Target, bacterial peptide deformylase: MANLPIIQPDNPILRKRAHKVTSFDAKFQKLIDDMVETLEKAPGVGLAAPQVAVSLRVFIARLPDDEQSKQEYGENAGVLFVFANPEFVKTSKSMVEGVEGCLSIPGWVGTVDRHEEVVIRGQDRHGKPIKMKAKGWLARVFQHEADHLDGRLYIDIAKDVWQPDDEEDQPADEMNAEKRPE

Starting binder, a nanobody (VHH): QVQLQESGGGLVQAGGSLRLSCAASGRTSGIVAMGWFRQAPGKEREFVATILTGIGRTYYTDSVKGRFTISRDNAKNTVYLQMNSLKPDDTAVYYCAASSIALGPVSSAAQYNYWGQGTQVTVSS

Co-folded model of the target and the binder:
Amino acid sequence: MANLPIIQPDNPILRKRAHKVTSFDAKFQKLIDDMVETLEKAPGVGLAAPQVAVSLRVFIARLPDDEQSKQEYGENAGVLFVFANPEFVKTSKSMVEGVEGCLSIPGWVGTVDRHEEVVIRGQDRHGKPIKMKAKGWLARVFQHEADHLDGRLYIDIAKDVWQPDDEEDQPADEMNAEKRPE
Amino acid sequence: QVQLQESGGGLVQAGGSLRLSCAASGRTSGIVAMGWFRQAPGKEREFVATILTGIGRTYYTDSVKGRFTISRDNAKNTVYLQMNSLKPDDTAVYYCAASSIALGPVSSAAQYNYWGQGTQVTVSS
């Protein structure tokens, strides 16, 4: 089982437009399995192939399946979503502010506005066309992960970016505001 | 790995005030938000207020705006909910919640992975 290294913004792959997935062969299936393993061992809900140094247009997402997640997201809680060559065919006018972080930018978070609802299409891991409507947390994850495929990071659009408090290390906002990652 | 302990609940007349406290202990590094949800009998748990760690930005559900104030003592990892102008509709069990999940809307209960046991607030008319 492979736990892939997660790269940081000093790796130029994170800032490139990723290549279209054109082959859904055994090598691609292994990439998906390795990404799922990597996500399961990390504190996150989504992962894009560029974050593991693979410049392909694919991401995965999985929300938790605890009782609160099941209540809020029903059949989508705990489901593994795989989107190859994703496109947003519709986005809501309404925007929702939320907190985002990125496995590629450890220790930082930011406030980001995202479309509340999206219609996303693409291909599943076997190349079959898929299309779905997503809202709320799931819509946010899809938008966040899709940005990686175009070399965009949440810090590019965040209103605020900071390191969360540690009761042992830092008092309030003054120090965090100067350390915004690039 | 994080424990949350609420205090300050009780019985109060309509128009009155209460202050809830929530102390976080354990491995609190990486907490990005702390807040309050409430649940009345037979209803779903609903968002009340949250504060982001570090920058102190606050969010409120519409029905409590102007009446409730969330604040945090950064040094103590303690969050407070000052509840003024209380109404019978505010009667609920109030839960403290914290999140180390940094990809989600602040008003979604699913984002919060640490929860307290709850404290009863009863507002009599």

The site took in a pocket lined by target V45, E100, W137, R140, V141 and H144, and the adjacent strand around E97 and V99. The binder's CDR3 lay across both and reached a helix carrying target Q68 and E72, while CDR2 faced target E97, D160 and W162.

All structures here were modeled, so every effect on binding is a prediction and not a measurement. Numbering is sequential along each chain, with no antibody scheme applied. Mutations are always in the binder, and the residues they contact are the target's. Each trial was built on the current lead, the best design up to that point.

Trial 1 combined I55H in CDR2 with G104W and A109R in CDR3. I55 had rested on target D160 and W162, G104 had made a backbone hydrogen bond with V99, and A109 had touched Q68. The mutant's predicted binding was greatly diminished. Those contacts survived, but binder A102 lost its backbone bonds to target E100 and G101, so the added bulk may have unseated the loop.

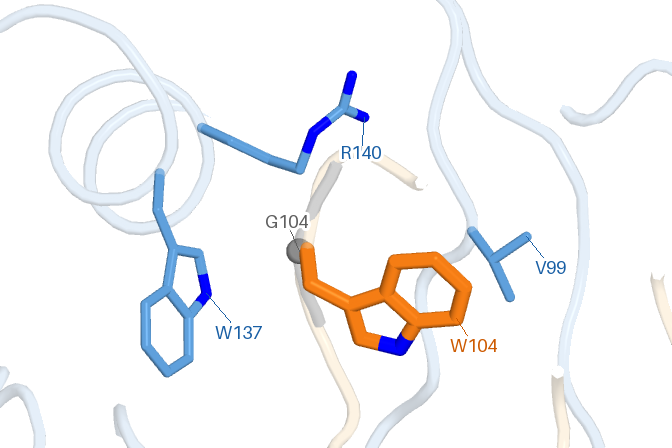
G104W near target V99, W137 and R140, with the old side chain in gray, the new one in orange and target residues in blue. Only one of the repeated predictions is pictured each time, with dashes for its possible hydrogen bonds; the description keeps to bonds found in a majority of the models.

Trial 2 made A109D and A110D. A109 had touched target Q68, while A110 had lain against S69 and W137, its backbone bonded to E72. Given both mutations, the binder was expected to bind far worse. The aspartates found hydrogen bonds to Q68 and Y73, but both sat close to E72, where repulsion between negative charges probably outweighed those gains.

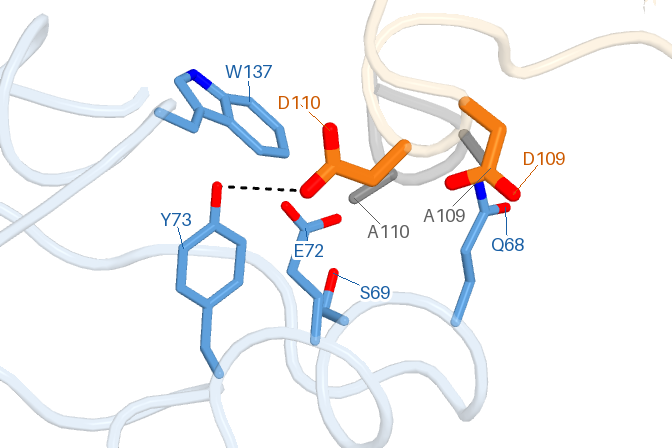
A109D and A110D beside target Q68, E72, Y73 and W137.

Trial 3 made G30R in CDR1, with T53S and I55T in CDR2. G30 had grazed target P164 and D165, T53 had touched D165 and bonded to W162 through its backbone, and I55 had rested on D160 and W162. The computed effect on binding was unfavorable. R30 found little to hold, and S53 added a hydrogen bond to W162 but left D165. T55 kept its neighbors, perhaps covering the tryptophan less well.

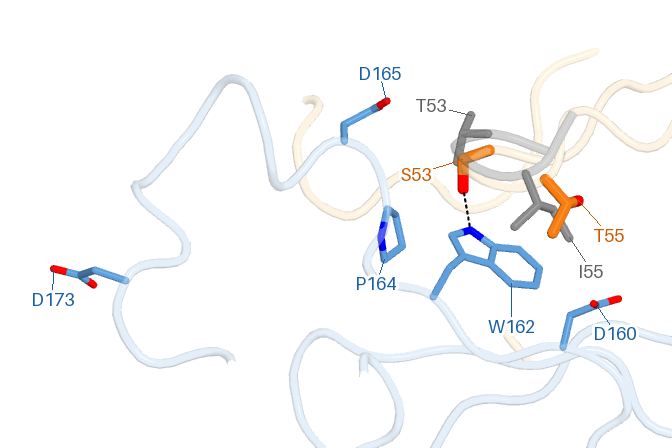
T53S and I55T near target D160, W162 and D165.

Trial 4 made I101L and A102R in CDR3. I101 had leaned on target W137, and A102 had formed backbone bonds with E100 and G101. With the pair applied, the modeled interaction strengthened, and this became the current lead. L101 moved onto target G101 and V109, while R102 lay against P64 and W137 and formed a salt bridge with D66. A positive charge plausibly suited this acidic surface, though the leucine may have contributed too.

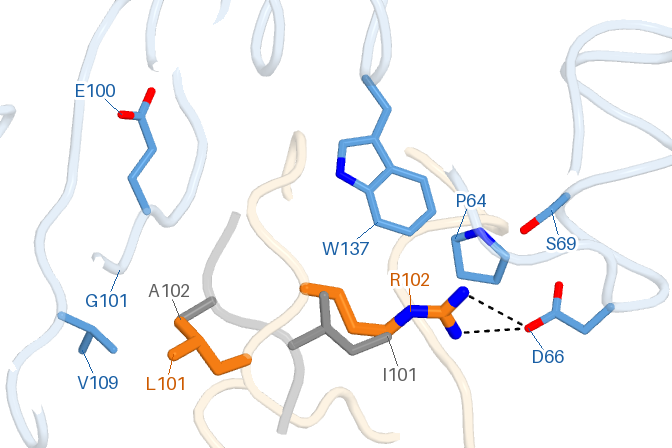
I101L and A102R among target P64, D66, G101, V109 and W137.

Trial 5 paired R57F in CDR2 with A110T. R57 had formed salt bridges with target E97 and D160, and A110 had nestled against E72, Y73 and W137. The pair severely impaired predicted binding. F57 merely touched D160, T110 lost the backbone bond to E72, and binder R102 parted from D66. Leaving the acids without charged partners was a likely cost.

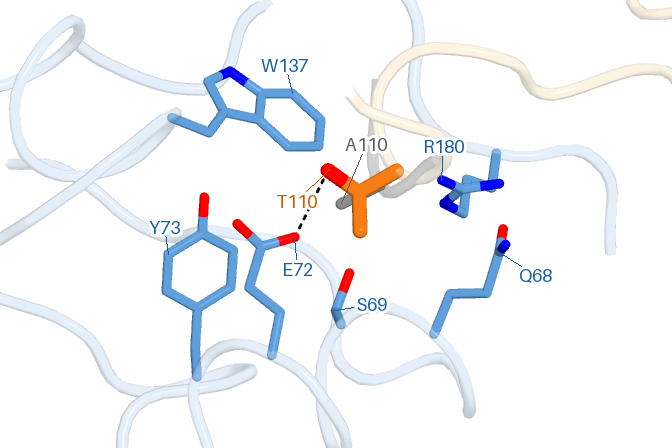
A110T near target Q68, E72, Y73 and W137.

Trial 6 made S29K in CDR1 and the reversion R102A. S29 had skimmed target D165, while R102 had engaged P64, D66 and W137. In silico, affinity declined relative to the current lead. K29 reached D165 without forming a salt bridge, and A102 touched only E100. The result fit a useful role for the arginine, without separating its loss from the lysine's arrival.

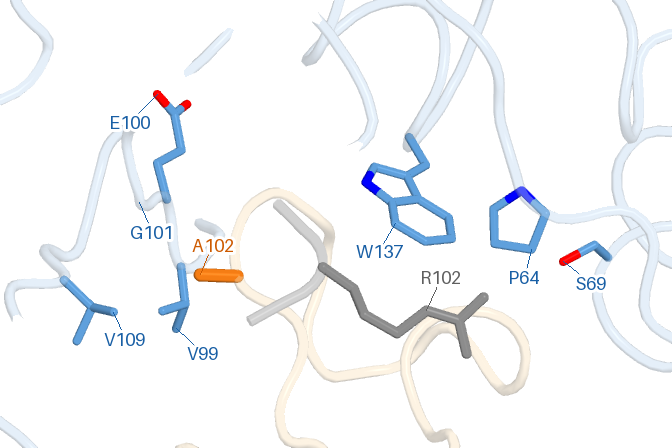
R102A near target P64, E100, G101 and W137.

Trial 7 introduced L103M, A109P and A110M, all in CDR3. L103 had occupied the pocket of target V45, E100, V141 and H144, A109 had hardly reached Q68 or E72, and A110 had touched E72, Y73 and W137. Predicted binding was enhanced, and the triple mutant became the current lead. M103 added R140 to the pocket contacts, P109 settled on Q68, and M110 spread over P64, Q68, S69, E72, Y73 and W137. Binder R102 and V106 gained backbone bonds with target G101 and E97. The flexible methionines probably filled their spaces more fully, and proline may have stiffened the loop.

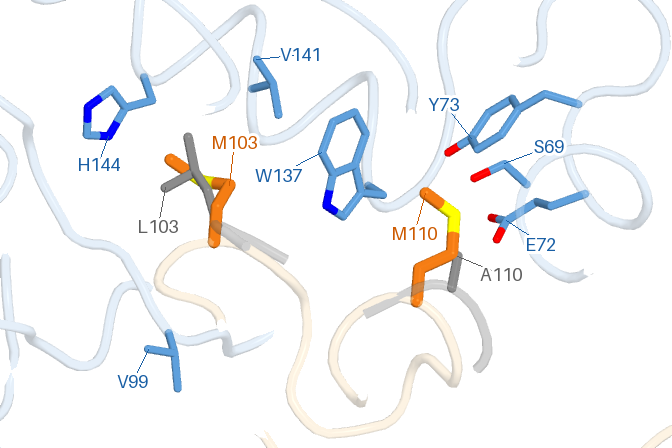
L103M and A110M with target E72, Y73, W137, V141 and H144.

Trial 8 made M103W and P109M. M103 had filled the pocket, its backbone bonded to target W137, and P109 had sat on Q68. With these mutations, the binder was expected to bind worse. W103 touched the same pocket walls but lost the backbone bond, and M109 only brushed Q68 and Q71. The rigid indole may have fitted poorly, or the loop may have missed its proline.

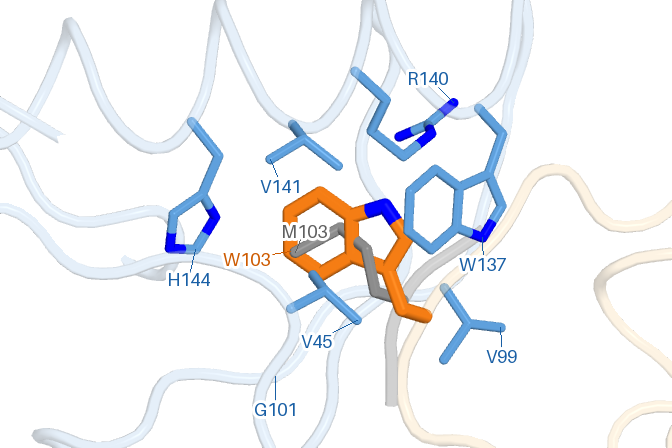
M103W among target V45, W137, R140, V141 and H144.

Trial 9 made R102F and V106L. In the current lead, R102 had touched target V109, bonded to the G101 backbone and formed a salt bridge with E167, while V106 had touched G98 and paired with the E97 backbone. The computed effect was strongly unfavorable. Both new side chains lay on V99, but the salt bridge and those backbone bonds disappeared, as did the bond from binder G104 to V99. Hydrophobic contact apparently could not replace this polar network.

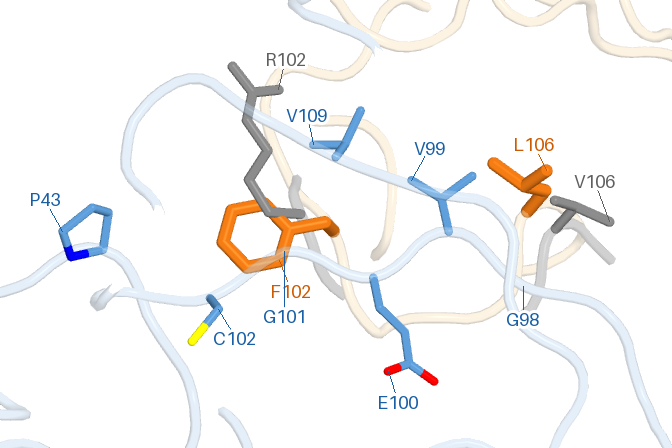
R102F and V106L along target G98, V99, E100 and G101.

Trial 10 combined S29D, I55V and G104L. S29 had touched target D166, I55 had rested on D160 and W162, and G104 had paired with the V99 backbone. Once these were applied, the modeled interaction weakened sharply. V55 kept its partners, and L104 kept its backbone bond while reaching W137. D29 sat near target D165, making charge repulsion a plausible cause, though not an isolated one.

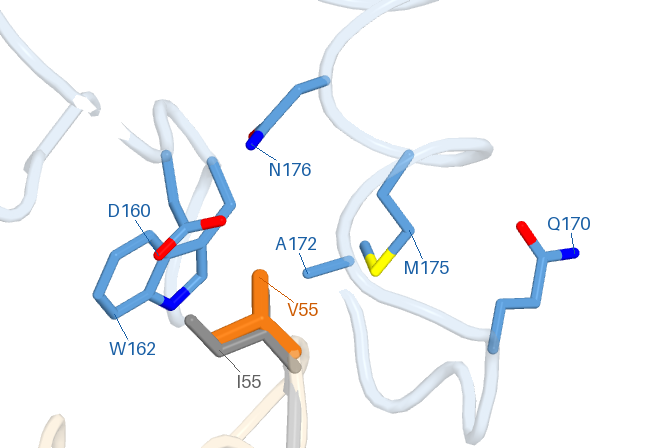
I55V beside target D160 and W162.

Trial 11 paired L52M in CDR2 with G104F. L52 had touched target W162, and G104 had offered only its backbone bond to V99. The pair left predicted binding about where it was, and the current lead stayed. Both new side chains lay against V99 and M52 also reached T111, but binder Y59 lost its hydrogen bond to E97. Gains and losses may have canceled, and position 104 evidently could hold a large residue in this setting.

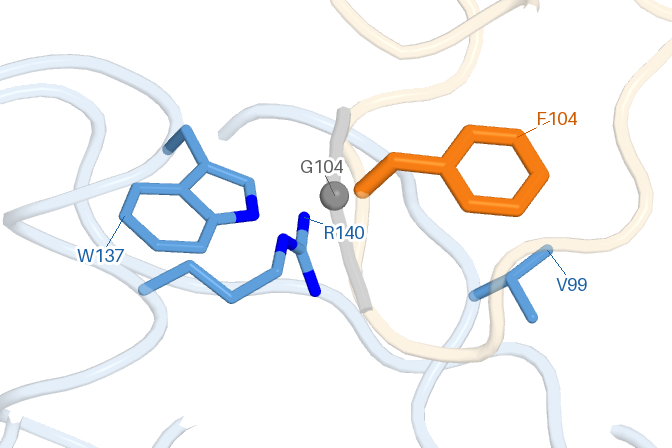
G104F near target V99, W137 and R140.

Trial 12 made M103K, G104L and V106Y. M103 had filled the pocket, while G104 and V106 had bonded to the target backbone at V99 and E97. In silico, affinity fell far below that of the current lead. The complex could not be modeled reliably, so no contacts could be read. Burying a lysine in a partly hydrophobic pocket near R140 was one possible cause.

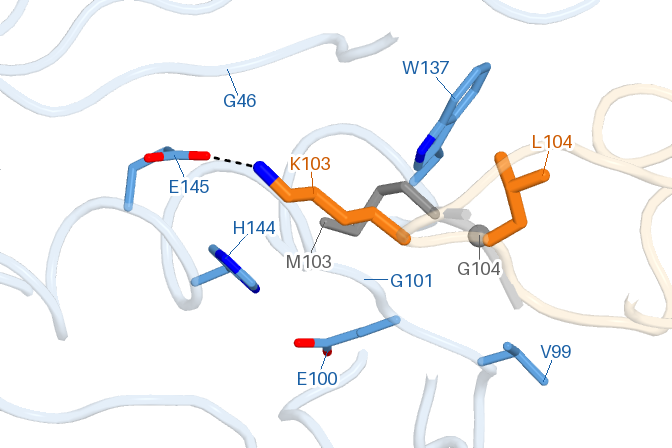
M103K and G104L with target V99, E100, W137 and H144.

Trial 13 made the reversions M103L and M110A. M103 had reached target V45, R140, V141 and H144, and M110 had covered the patch around Y73 and W137. The mutant's predicted binding was much diminished. The binder shifted, L103 lay outside the pocket's depths on V99, E100, G101 and V109, and A110 retained only S69, Y73 and W137. Since binder P109 was still present, one or both methionines appeared important to the earlier gain.

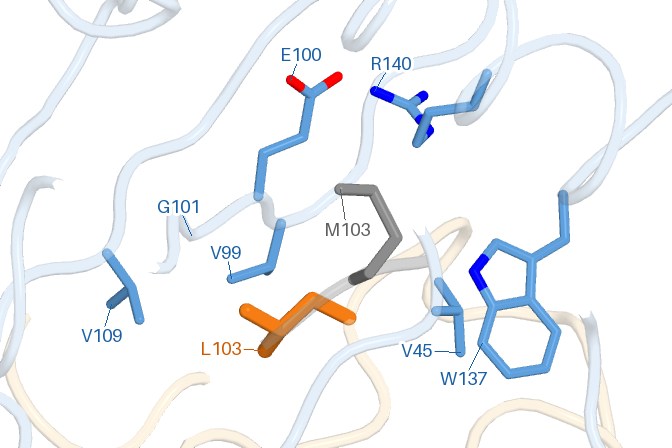
M103L near target V99, E100, G101, V109 and W137.

Trial 14 made R57H and M110T. R57 had formed a salt bridge with target D160, and M110 had stretched from P64 to Y73 and W137. Given these changes, the binder was expected to bind less well. H57 offered D160 just a hydrogen bond, and T110 contacted only Q68 and E72. Loss of charge, loss of aromatic contact or both could explain the decline.

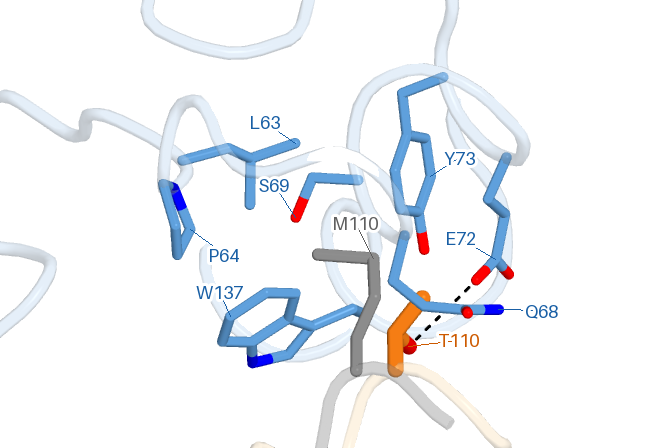
M110T among target P64, Q68, E72, Y73 and W137.

Trial 15 made I55L and V106T. I55 had rested on target D160 and W162, and V106 had touched G98 while bonding to the E97 backbone. The computed effect on binding was unfavorable. Both replacements kept the same partners, so the contacts did not explain the result.

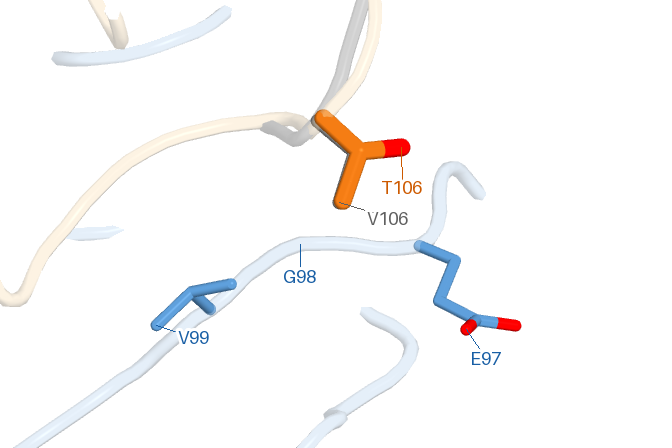
V106T beside target E97, G98 and V99.

Trial 16 made M103N and P105V. M103 had occupied the pocket, and P105 had lain against target V96 and W137. With both applied, the modeled interaction weakened greatly. The binder shifted, N103 bonded to V99 and G101 instead of filling the pocket, and V105 touched only G136. Binder positions 102, 104 and 106 lost their backbone bonds, suggesting that the methionine, the proline or both had held the loop in register.

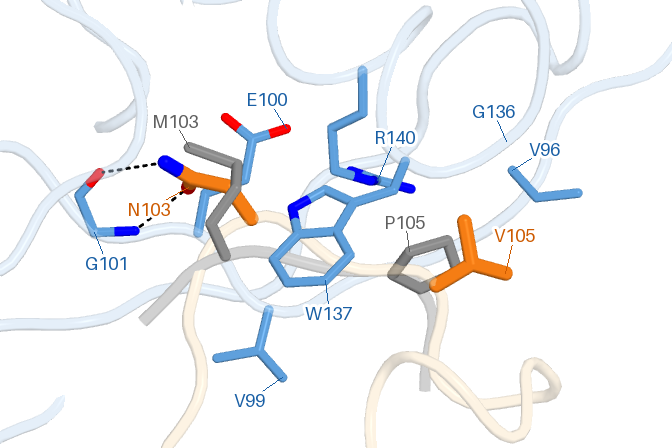
M103N and P105V near target V96, V99, G101, G136 and W137.

Trial 17 made S108L and P109Q in CDR3. S108 had scarcely met target E72, and P109 had sat on Q68. Together the mutations impaired predicted binding. L108 gained contact with W137, but Q109 only grazed Q68. As in trial 8, giving up the proline may have loosened the loop.

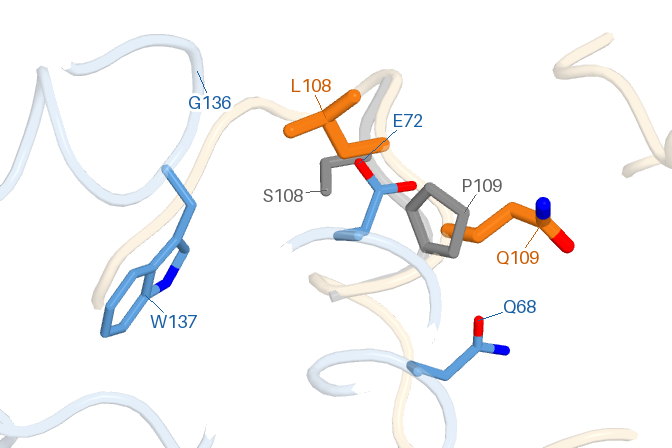
S108L and P109Q near target Q68, E72 and W137.

Trial 18 paired R57K with Q111S in CDR3. R57 had formed a salt bridge with target D160, and Q111 had made only marginal contact with V99. In silico, affinity improved over the current lead, and the variant was adopted. K57 bridged both E97 and D160, despite lying near the positively charged K159, while S111 just brushed W137. Regaining the E97 bridge was the likelier reason, although neither mutation was tried alone.

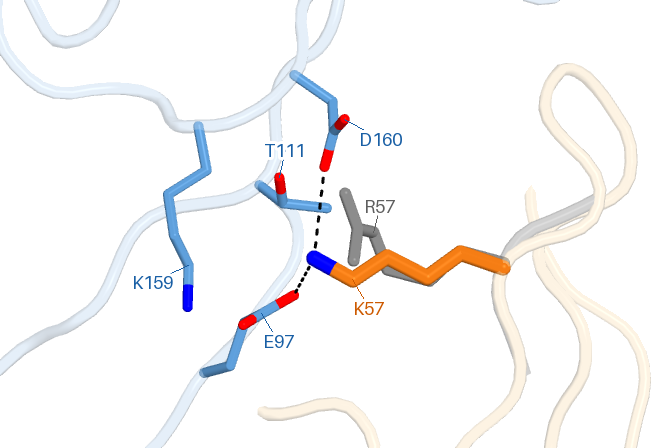
R57K among target E97, K159 and D160.

The best design overall came from trial 18 and carried R57K, I101L, A102R, L103M, A109P, A110M and Q111S. Its predicted binding was far better than the starting binder's, and its interface was modeled with confidence.

Final sequence: QVQLQESGGGLVQAGGSLRLSCAASGRTSGIVAMGWFRQAPGKEREFVATILTGIGKTYYTDSVKGRFTISRDNAKNTVYLQMNSLKPDDTAVYYCAASSLRMGPVSSPMSYNYWGQGTQVTVSS

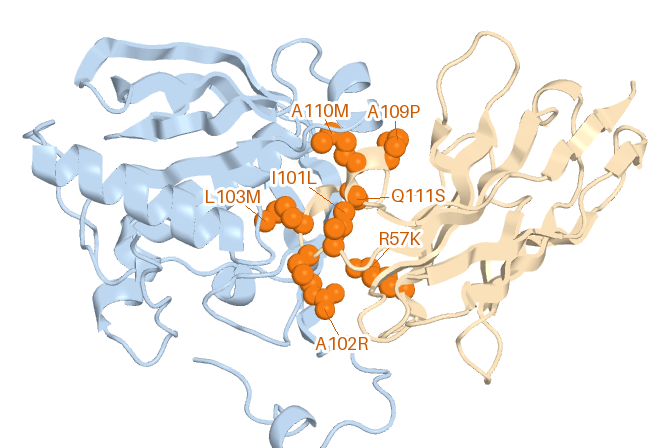
The whole final complex, with the target in pale blue, the binder in pale orange and the side chains that differ from the start as orange spheres.

The predictions favored a CDR3 anchored by flexible hydrophobic side chains: binder M103 in the pocket of target V45, R140, V141 and H144, and M110 across the patch around Y73 and W137. They also favored backbone bonds from binder R102, G104 and V106 to target G101, V99 and E97, with binder prolines at 105 and 109 resting on target W137 and Q68. In CDR2, they favored hydrophobic L52 and I55 against target W162, Y59 bonded to target E97, and a positive charge at binder position 57 to meet E97 and D160.

Designs were predicted to suffer when they placed acids near target E72 or D165, gave up the positive charge at binder 57 or 102, shortened M110, or put a polar or bulky aromatic residue at 103. Bulk at binder 104 was tolerated once but never accompanied a gain. Because mutations always came in groups, these preferences were inferred from combinations, and added contacts often failed to help when salt bridges or backbone bonds were lost along the way.